The starting design is a 67-residue helical minibinder against an endosialidase from Clostridia.

Target sequence: MPVVSELIRIEDDGTISFGNYELATKSKLQDFEYKGDLYKVKTFHEITKLERNGMFVYESVPGTAVNHFAVDDSEVTFAVEGNQDAQITVQLEDDREYEVFIDGIAVGGMTTNVSGKLVLSVELNEGVRTEIRIAGR

Starting binder sequence: QLSEAEEYLLMQQIQNELLQNLDYLSLEEVEKIIKYYIKQTKNEKIKRHYKTFFKMYKYYKKFGDDD

Predicted starting complex, target first:
């Protein structure tokens, strides 16, 4: 079950999972400690949003569930599930080229501006895990 | 003529350009751009993604980050 009933948790592999698109009303959890940072999640059927130390990390419209969210110097990876097509926005480095993969298939290259944000339109189906990898060039 | 994969990439790039210019584009301007690109494709999945993006854009503008 990919939805995160406790809203956010640390997985056995040291990544985090968050979001519950099944909720009818917005739920928030803040001050979640992970690797020395404080995370806030806001989630329900209309949106899923994650912040780190008050800064944008992830947002989807409509809501999603995200599993095994991992960030390193050069890439962001996660699995995502939702019950309809979603717009997913991720914070990356500013002014950098990225290669995007959806379920291991290259979508192509995209470049961030000074905001560092990158949006993806993704087809999501309930019960189907979609793997996202955004790799810095 | 663009392949389906090339149209998908173009769509993602257009949506990113619109997002990156959020402060400089009005809702009306974004709507006109989206409608233009919807008319340029015969791919119904691509049209659906453009429509969903615009729905997200309107939703974001209406509710913002204040929740």
């Amino acid at each position: 079950m990919p939805v995160v009933s406790e809203l956010i948790r640390i997985e056995d592999d040291g990544t985090i999972s968050f979001g519950n698109y099944e909720l009818a009303t917005k739920s928030k959890l803040q001050d979640f400690e992970y690797k020395g940072d404080l995370y806030k999640v806001k989630t329900f059927h209309e949106i899923t949003k994650l912040e780190r130390n008050g800064m944008f990390v992830y947002e989807s419209v409509p809501g999603t569930a995200v599993n095994h969210f991992a960030v390193d110097d050069s890439e962001v990876t996660f699995a995502v599930e939702g019950n309809q097509d979603a717009q997913i926005t991720v914070q990356l480095e500013d002014d950098r080229e990225y290669e995007v993969f959806i379920d291991g298939i290259a979508v192509g290259g995209m470049t961030t501006n000074v905001s560092g944000k990158l949006v993806l339109s993704v087809e999501l189906n309930e019960g189907v895990r979609t793997e996202i990898r955004i790799a810095g060039r | 003529q663009l392949s389906e994969a090339e149209e998908y990439l173009l769509m993602q790039q257009i949506q990113n350009e619109l997002l990156q210019n959020l402060d400089y584009l009005s809702l009306e301007e974004v709507e006109k751009i989206i409608k233009y690109y919807i008319k340029q494709t015969k791919n119904e999945k691509i049209k659906r993604h453009y429509k969903t993006f615009f729905k997200m854009y309107k939703y974001y503008k209406k509710f913002g980050d204040d929740d």

The binder rests its first and third helices on a surface made mostly of strands. From helix 1, Tyr8 and Leu9 lie against target Val107, while Gln12, Gln13, Asn16 and Gln20 hydrogen-bond to the target's backbone. From helix 3, Lys45 and Arg48 pair with target Glu123 and Asp85, respectively, and Thr52, Phe53 and Met56 gather around target Gln87.

All structures and outcomes here are computed, not measured. Each variant is made from the best design so far, called the incumbent, and is compared with it.

Problem. Should we expect Gln20Asn to boost binding?

Solution. No, expect essentially no difference. Binder Gln20 hydrogen-bonds to the backbone of target Thr111 and contacts Asn113 in a target loop. The shorter asparagine keeps the Asn113 contacts but gives up the Thr111 bond, and binder Tyr60 leaves target Glu59. Neither lost contact appears essential. The starting design remains the incumbent.

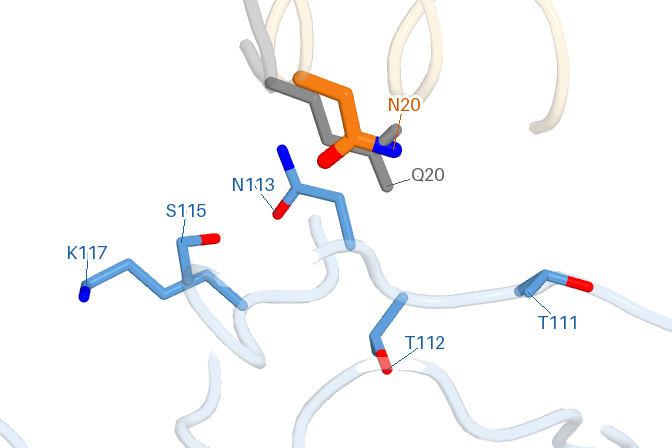
Gln20Asn is shown with the old side chain in gray, the new one in orange, and target residues including Thr111 and Asn113 in blue. Throughout, dashed lines are the polar contacts of just the one model drawn; the description keeps to bonds found in a majority of the models.

Problem. Would you expect Tyr60Leu to loosen the binder's hold?

Solution. Yes, the predicted hold loosens. Tyr60, on binder helix 3, leans against target Glu59, whereas leucine only grazes target Phe56, Glu59 and Thr89. In the binder's tail, Asp65 loses its salt bridge to target Lys49 and Asp66 gains one to target Lys42. In this setting, leucine seems to find no firm seat. The change is dropped.

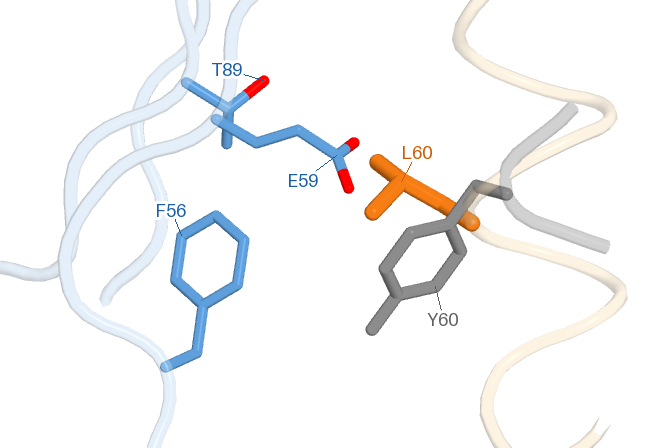
Tyr60Leu is shown near target Phe56, Glu59 and Thr89, with the old binder laid onto the new pose.

Problem. How should the Lys45Arg variant rank against the incumbent?

Solution. Far below it in predicted binding. Binder Lys45 forms a salt bridge with target Glu123. Arginine keeps the positive charge, but the variant cannot be placed reliably on the target, so its contacts offer no explanation. Lysine stays.

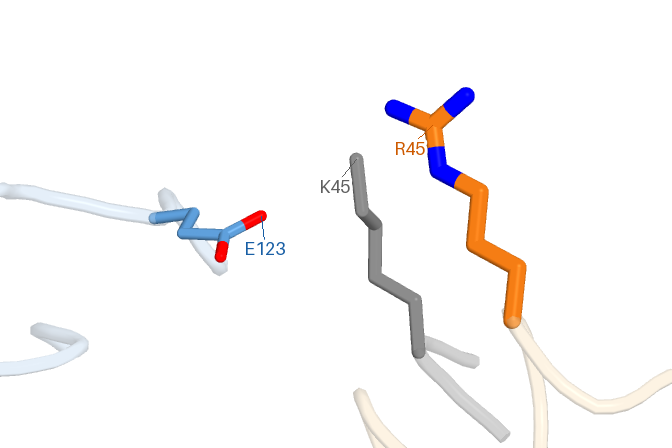
Lys45Arg is shown with target Glu123.

Problem. If the incumbent acquires Leu9Asn, which way does binding move?

Solution. Downward, by prediction. Binder Leu9 covers Val107 and Gly108 on a target strand, which asparagine hardly reaches. A polar amide is probably a poor substitute on this nonpolar patch, and new contacts elsewhere, including a salt bridge from binder Arg48 to target Glu123, do not make up the loss. Leucine stays.

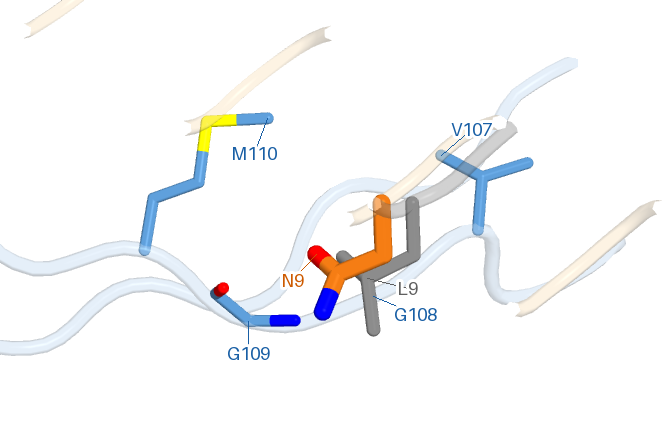
Leu9Asn is shown beside target Val107, Gly108, Gly109 and Met110.

Problem. How does the Gln20Asn/Tyr57Phe variant bind compared with the incumbent?

Solution. It is predicted to bind about equally well. Binder Asn20 again lacks the bond to target Thr111, and binder Tyr60 again leaves target Glu59. Position 57, on helix 3, makes no lasting target contact with either ring, so its hydroxyl seems to matter little. Neither change is kept.

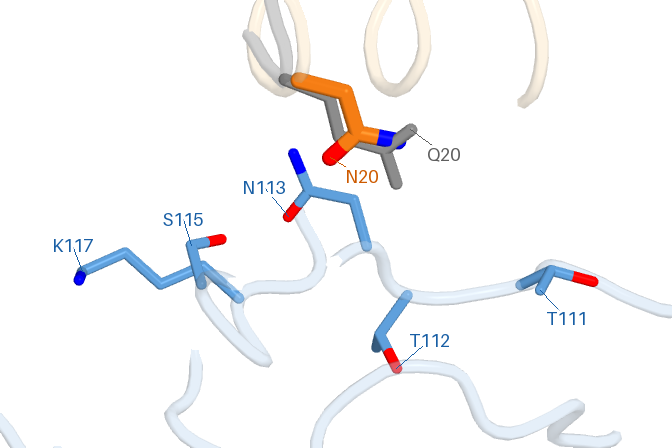
Gln20Asn is shown with target Thr111, Asn113 and Lys117.

Problem. Before Asn16Gln goes on an order sheet, does it hurt binding?

Solution. Yes, predicted binding suffers badly. Binder Asn16 nestles against target Leu118 and Val119 and hydrogen-bonds to the Val119 backbone. Glutamine keeps that bond and adds one to the backbone of target Lys117, but its packing shifts to target Met110. These contacts do not explain so large a decline. The incumbent stands.

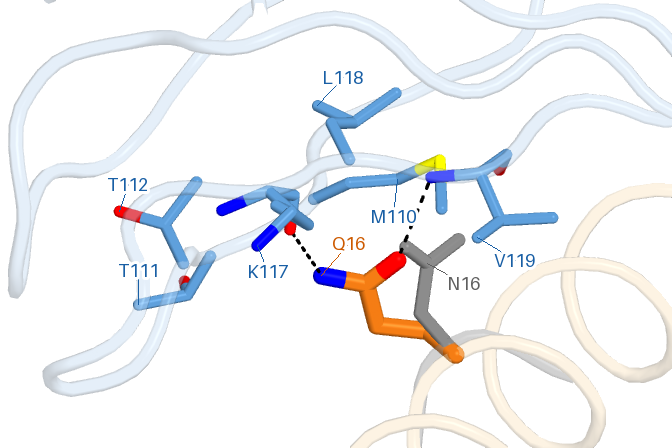
Asn16Gln is shown among target Met110, Lys117, Leu118 and Val119.

Problem. Should we expect Leu19Val to strengthen binding?

Solution. No, expect a decline. Leu19, on binder helix 1, rests against target Val119, and valine does too. The shorter side chain may fill the space less well, and valine is generally less suited to a helix, but the contacts alone do not settle the cause. Leucine stays.

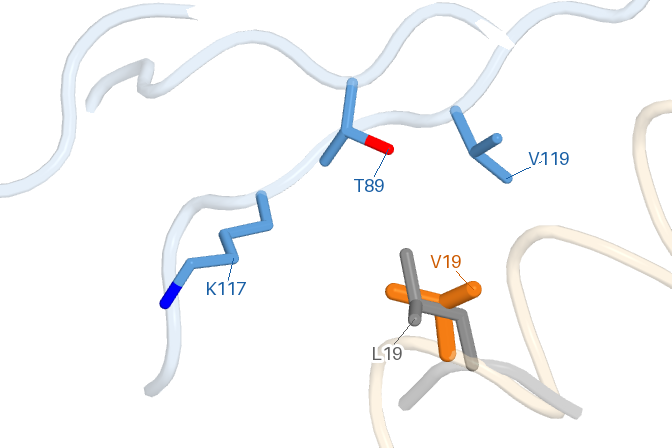
Leu19Val is shown near target Thr89, Lys117 and Val119.

Problem. Would you expect Gln15Leu/Leu22Phe to loosen the binder's hold?

Solution. No, the predicted hold tightens greatly. Both changes lie on helix 1. Binder Gln15 hydrogen-bonds to target Ser121, while leucine only brushes target Gln87, Val119 and Ser121. Position 22 has no persistent target contact before or after. On helix 3, His49 leaves target Asp85 and now hydrogen-bonds to Ser121, and Arg48 adds a salt bridge to target Glu123. Binder Asp67 also pairs with target Lys40.

Removing the glutamine may free Ser121 for the histidine, or phenylalanine may adjust how the helices settle, but neither change can be credited alone. This variant becomes the incumbent.

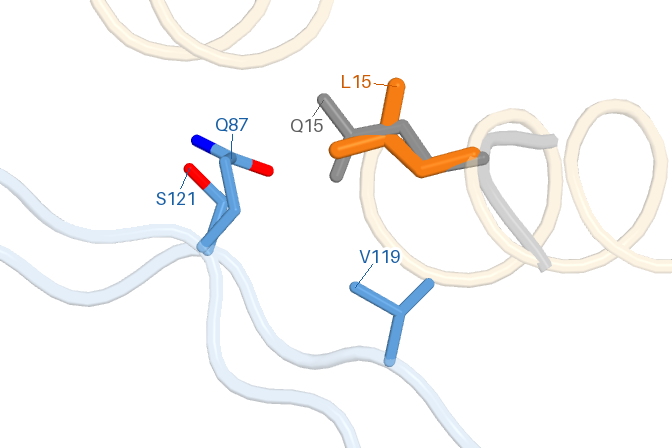
Gln15Leu is shown with target Gln87, Val119 and Ser121.

Problem. Where should the Asn16Trp variant rank against the incumbent?

Solution. Far below it in predicted binding. Tryptophan keeps the bond to the backbone of target Val119 and spreads over a broad patch that includes target Val100, Met110 and Leu120. However, binder Met11 and Gln12 lose their packing against target Ser121, and Gln12 also leaves Met110. The bulky ring plausibly gains its contacts at its neighbours' expense. Asparagine stays.

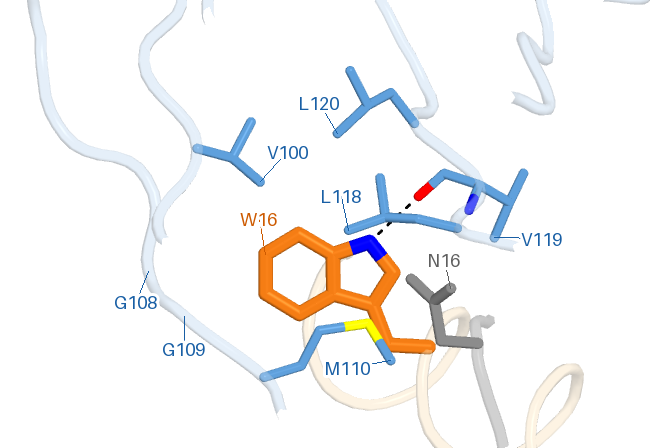
Asn16Trp is shown among target Val100, Met110, Leu118, Val119 and Leu120.

Problem. If the incumbent acquires Thr52Ser, in which direction does binding move?

Solution. Upward, by prediction. Binder Thr52 simply sits against target Gln87, whereas serine hydrogen-bonds to Gln87 and to the backbone of target Asp85. Losing the methyl group probably lets the hydroxyl turn toward these polar partners. Binder Tyr59 also comes into contact with target Glu46. The change is carried forward.

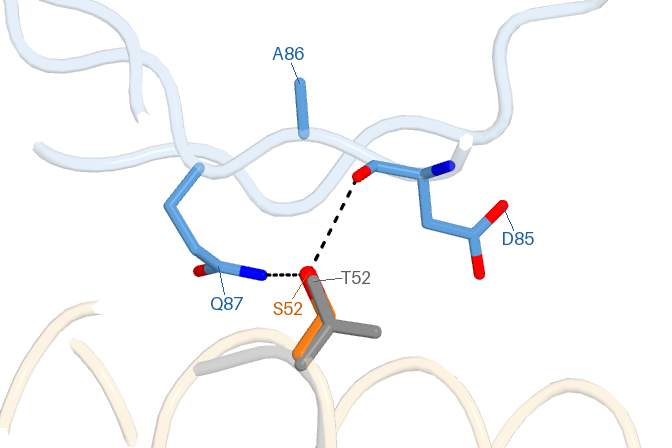
Thr52Ser is shown beside target Asp85, Ala86 and Gln87.

Problem. How does the Ser52Gln variant bind compared with the incumbent?

Solution. It is predicted to bind more weakly. Glutamine loses serine's hydrogen bonds and merely skims target Asp85 and Gln87, while binder Tyr59 parts from target Glu46. Although polar, the side chain is probably too long for partners this close to the helix. Serine stays.

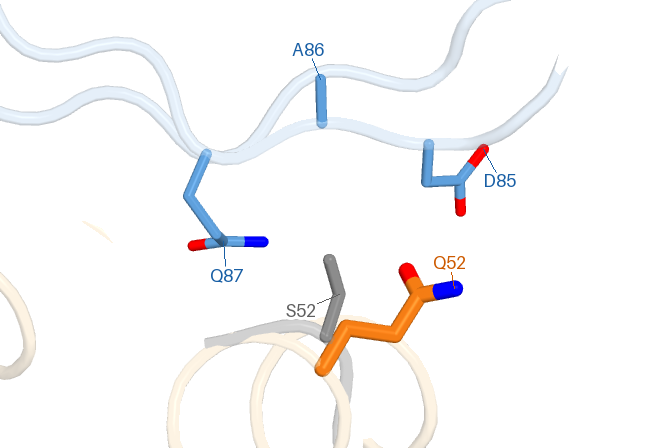
Ser52Gln is shown beside target Asp85, Ala86 and Gln87.

Problem. Before we order the present incumbent with Tyr60Leu, does that change hurt binding?

Solution. No, it is predicted to help. Binder Tyr60 now hydrogen-bonds to target Glu59 and lies against both Glu59 and Val61. Leucine keeps only the Val61 contact, and binder Tyr59 gains one with target Ile47. In the starting design, where this change scores worse, leucine does not reach Val61, so the intervening changes seem to have given it a nonpolar seat. This variant becomes the incumbent.

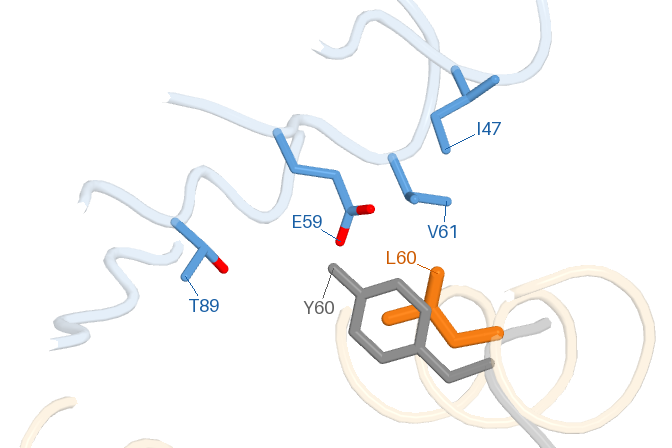
Tyr60Leu is shown with target Ile47, Glu59, Val61 and Thr89.

Problem. Should we expect Asn16Gln/Phe63His to boost binding?

Solution. No, expect it to stay about the same. Binder Gln16 trades packing against target Val119 for Met110 and Leu118, keeps the Val119 backbone bond, and adds bonds to the backbone of target Thr111 and Lys117. Position 63, on helix 3, does not engage the target steadily with either residue. This variant alone cannot show whether the changes are each neutral or cancel out. Neither is kept.

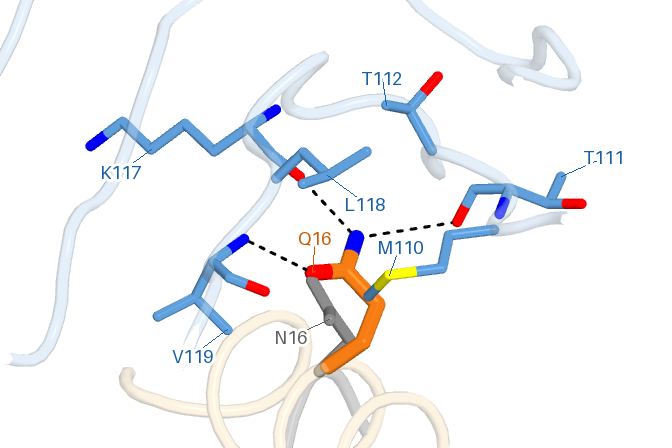
Asn16Gln is shown with target Met110, Thr111, Lys117 and Val119.

Problem. Would you expect Tyr59His to loosen the binder's hold?

Solution. Yes, the modelled hold loosens. Tyr59, on binder helix 3, lies across target Glu46, Ile47 and Val61, and histidine maintains none of these contacts. Its smaller, more polar ring probably cannot cover this partly hydrophobic patch. A salt bridge gained between binder Asp65 and target Lys49 does not compensate. Tyrosine stays.

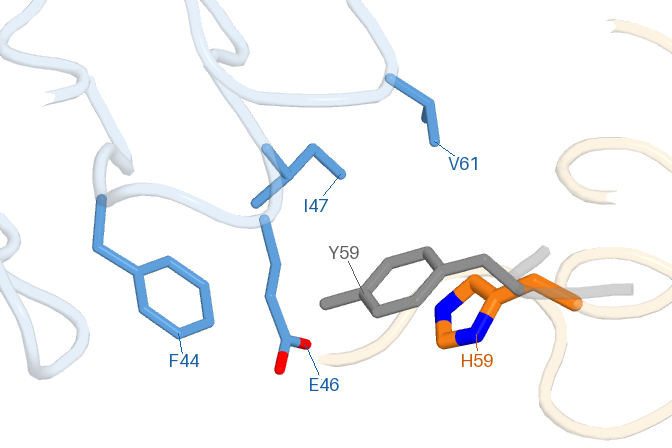
Tyr59His is shown near target Phe44, Glu46, Ile47 and Val61.

Problem. How should the Leu19Ile variant rank against the incumbent?

Solution. About level with it in predicted binding. Isoleucine keeps the contact with target Val119, and binder Gln20 picks up a bond to the backbone of target Thr111. Isoleucine branches like valine but matches leucine in size, which suggests that valine's shortcoming is bulk, although the two are tried in different backgrounds. The incumbent stands.

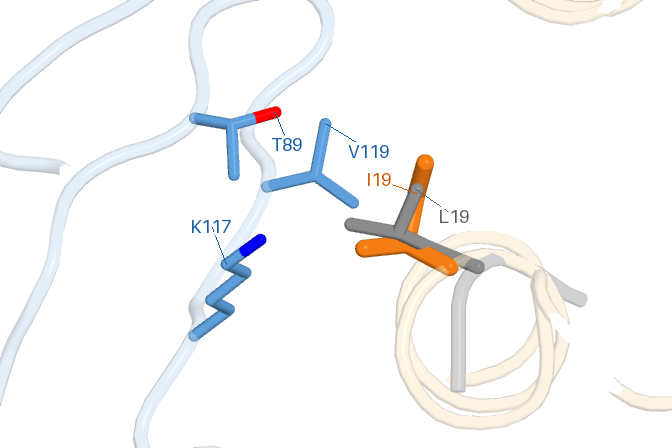
Leu19Ile is shown near target Thr89, Lys117 and Val119.

Problem. If the present incumbent acquires Asn16Gln alone, which way does binding move?

Solution. Probably nowhere, as predicted binding stays about flat. Binder Gln16 again meets target Met110 and Leu118 and bonds to the target backbone at Thr111, Lys117 and Val119. The extra bonds bring no evident gain, and Phe63His is evidently not needed to offset this change. The large penalty in the starting design thus appears to depend on the surrounding sequence. Asparagine stays.

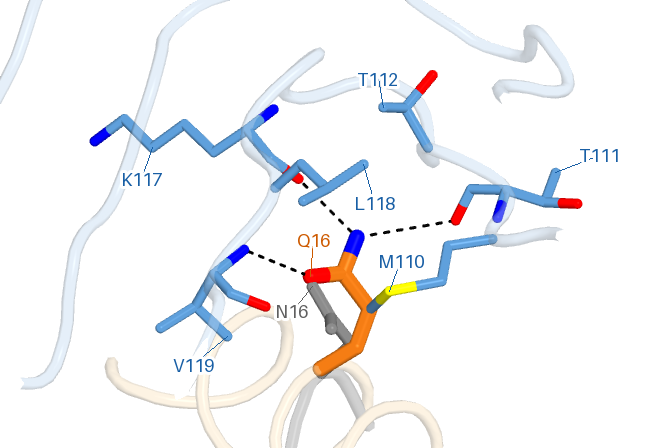
Asn16Gln is shown among target Met110, Thr111, Lys117, Leu118 and Val119.

The best design overall carries Gln15Leu/Leu22Phe/Thr52Ser/Tyr60Leu. Its interface is modelled with confidence, and it is predicted to bind far better than the starting design.

Final binder sequence: QLSEAEEYLLMQQILNELLQNFDYLSLEEVEKIIKYYIKQTKNEKIKRHYKSFFKMYKYLKKFGDDD

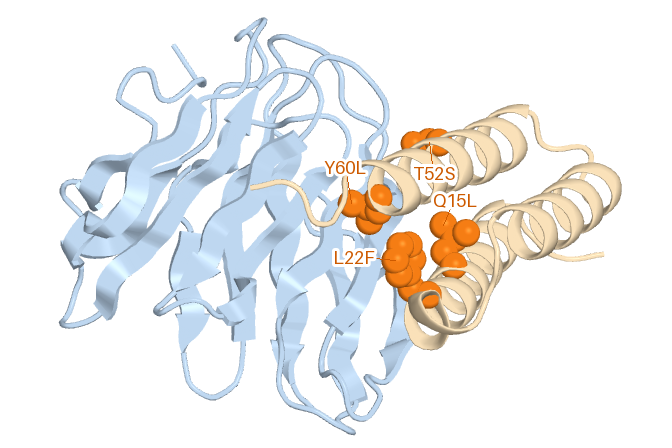
The final complex is shown with the target in pale blue, the binder in pale orange, and the side chains that differ from the start as orange spheres.

On helix 1, the predictions favor nonpolar side chains interspersed with amides that bond to the target's backbone. Tyr8 and Leu9 cover the patch around target Val107, and leucine or isoleucine at position 19 meets target Val119. Gln12, Gln13 and Asn16 supply the backbone bonds, with glutamine tolerated at 16 only in the later background. Leu15 and Phe22 are favored as a pair, despite little direct contact.

On helix 3, the favored design places Arg48 between target Asp85 and Glu123, and His49 at target Ser121. A small serine at 52 hydrogen-bonds to target Gln87, with Phe53 and Met56 packed alongside. Tyr59 covers target Ile47 and Val61, and leucine at 60 is favored where it can reach Val61.

The predictions argue against asparagine at 9, tryptophan at 16, valine at 19, arginine at 45, glutamine at 52 and histidine at 59. They also caution against treating added contacts as a gain in themselves, or assuming that a change behaves the same way once the rest of the binder has changed.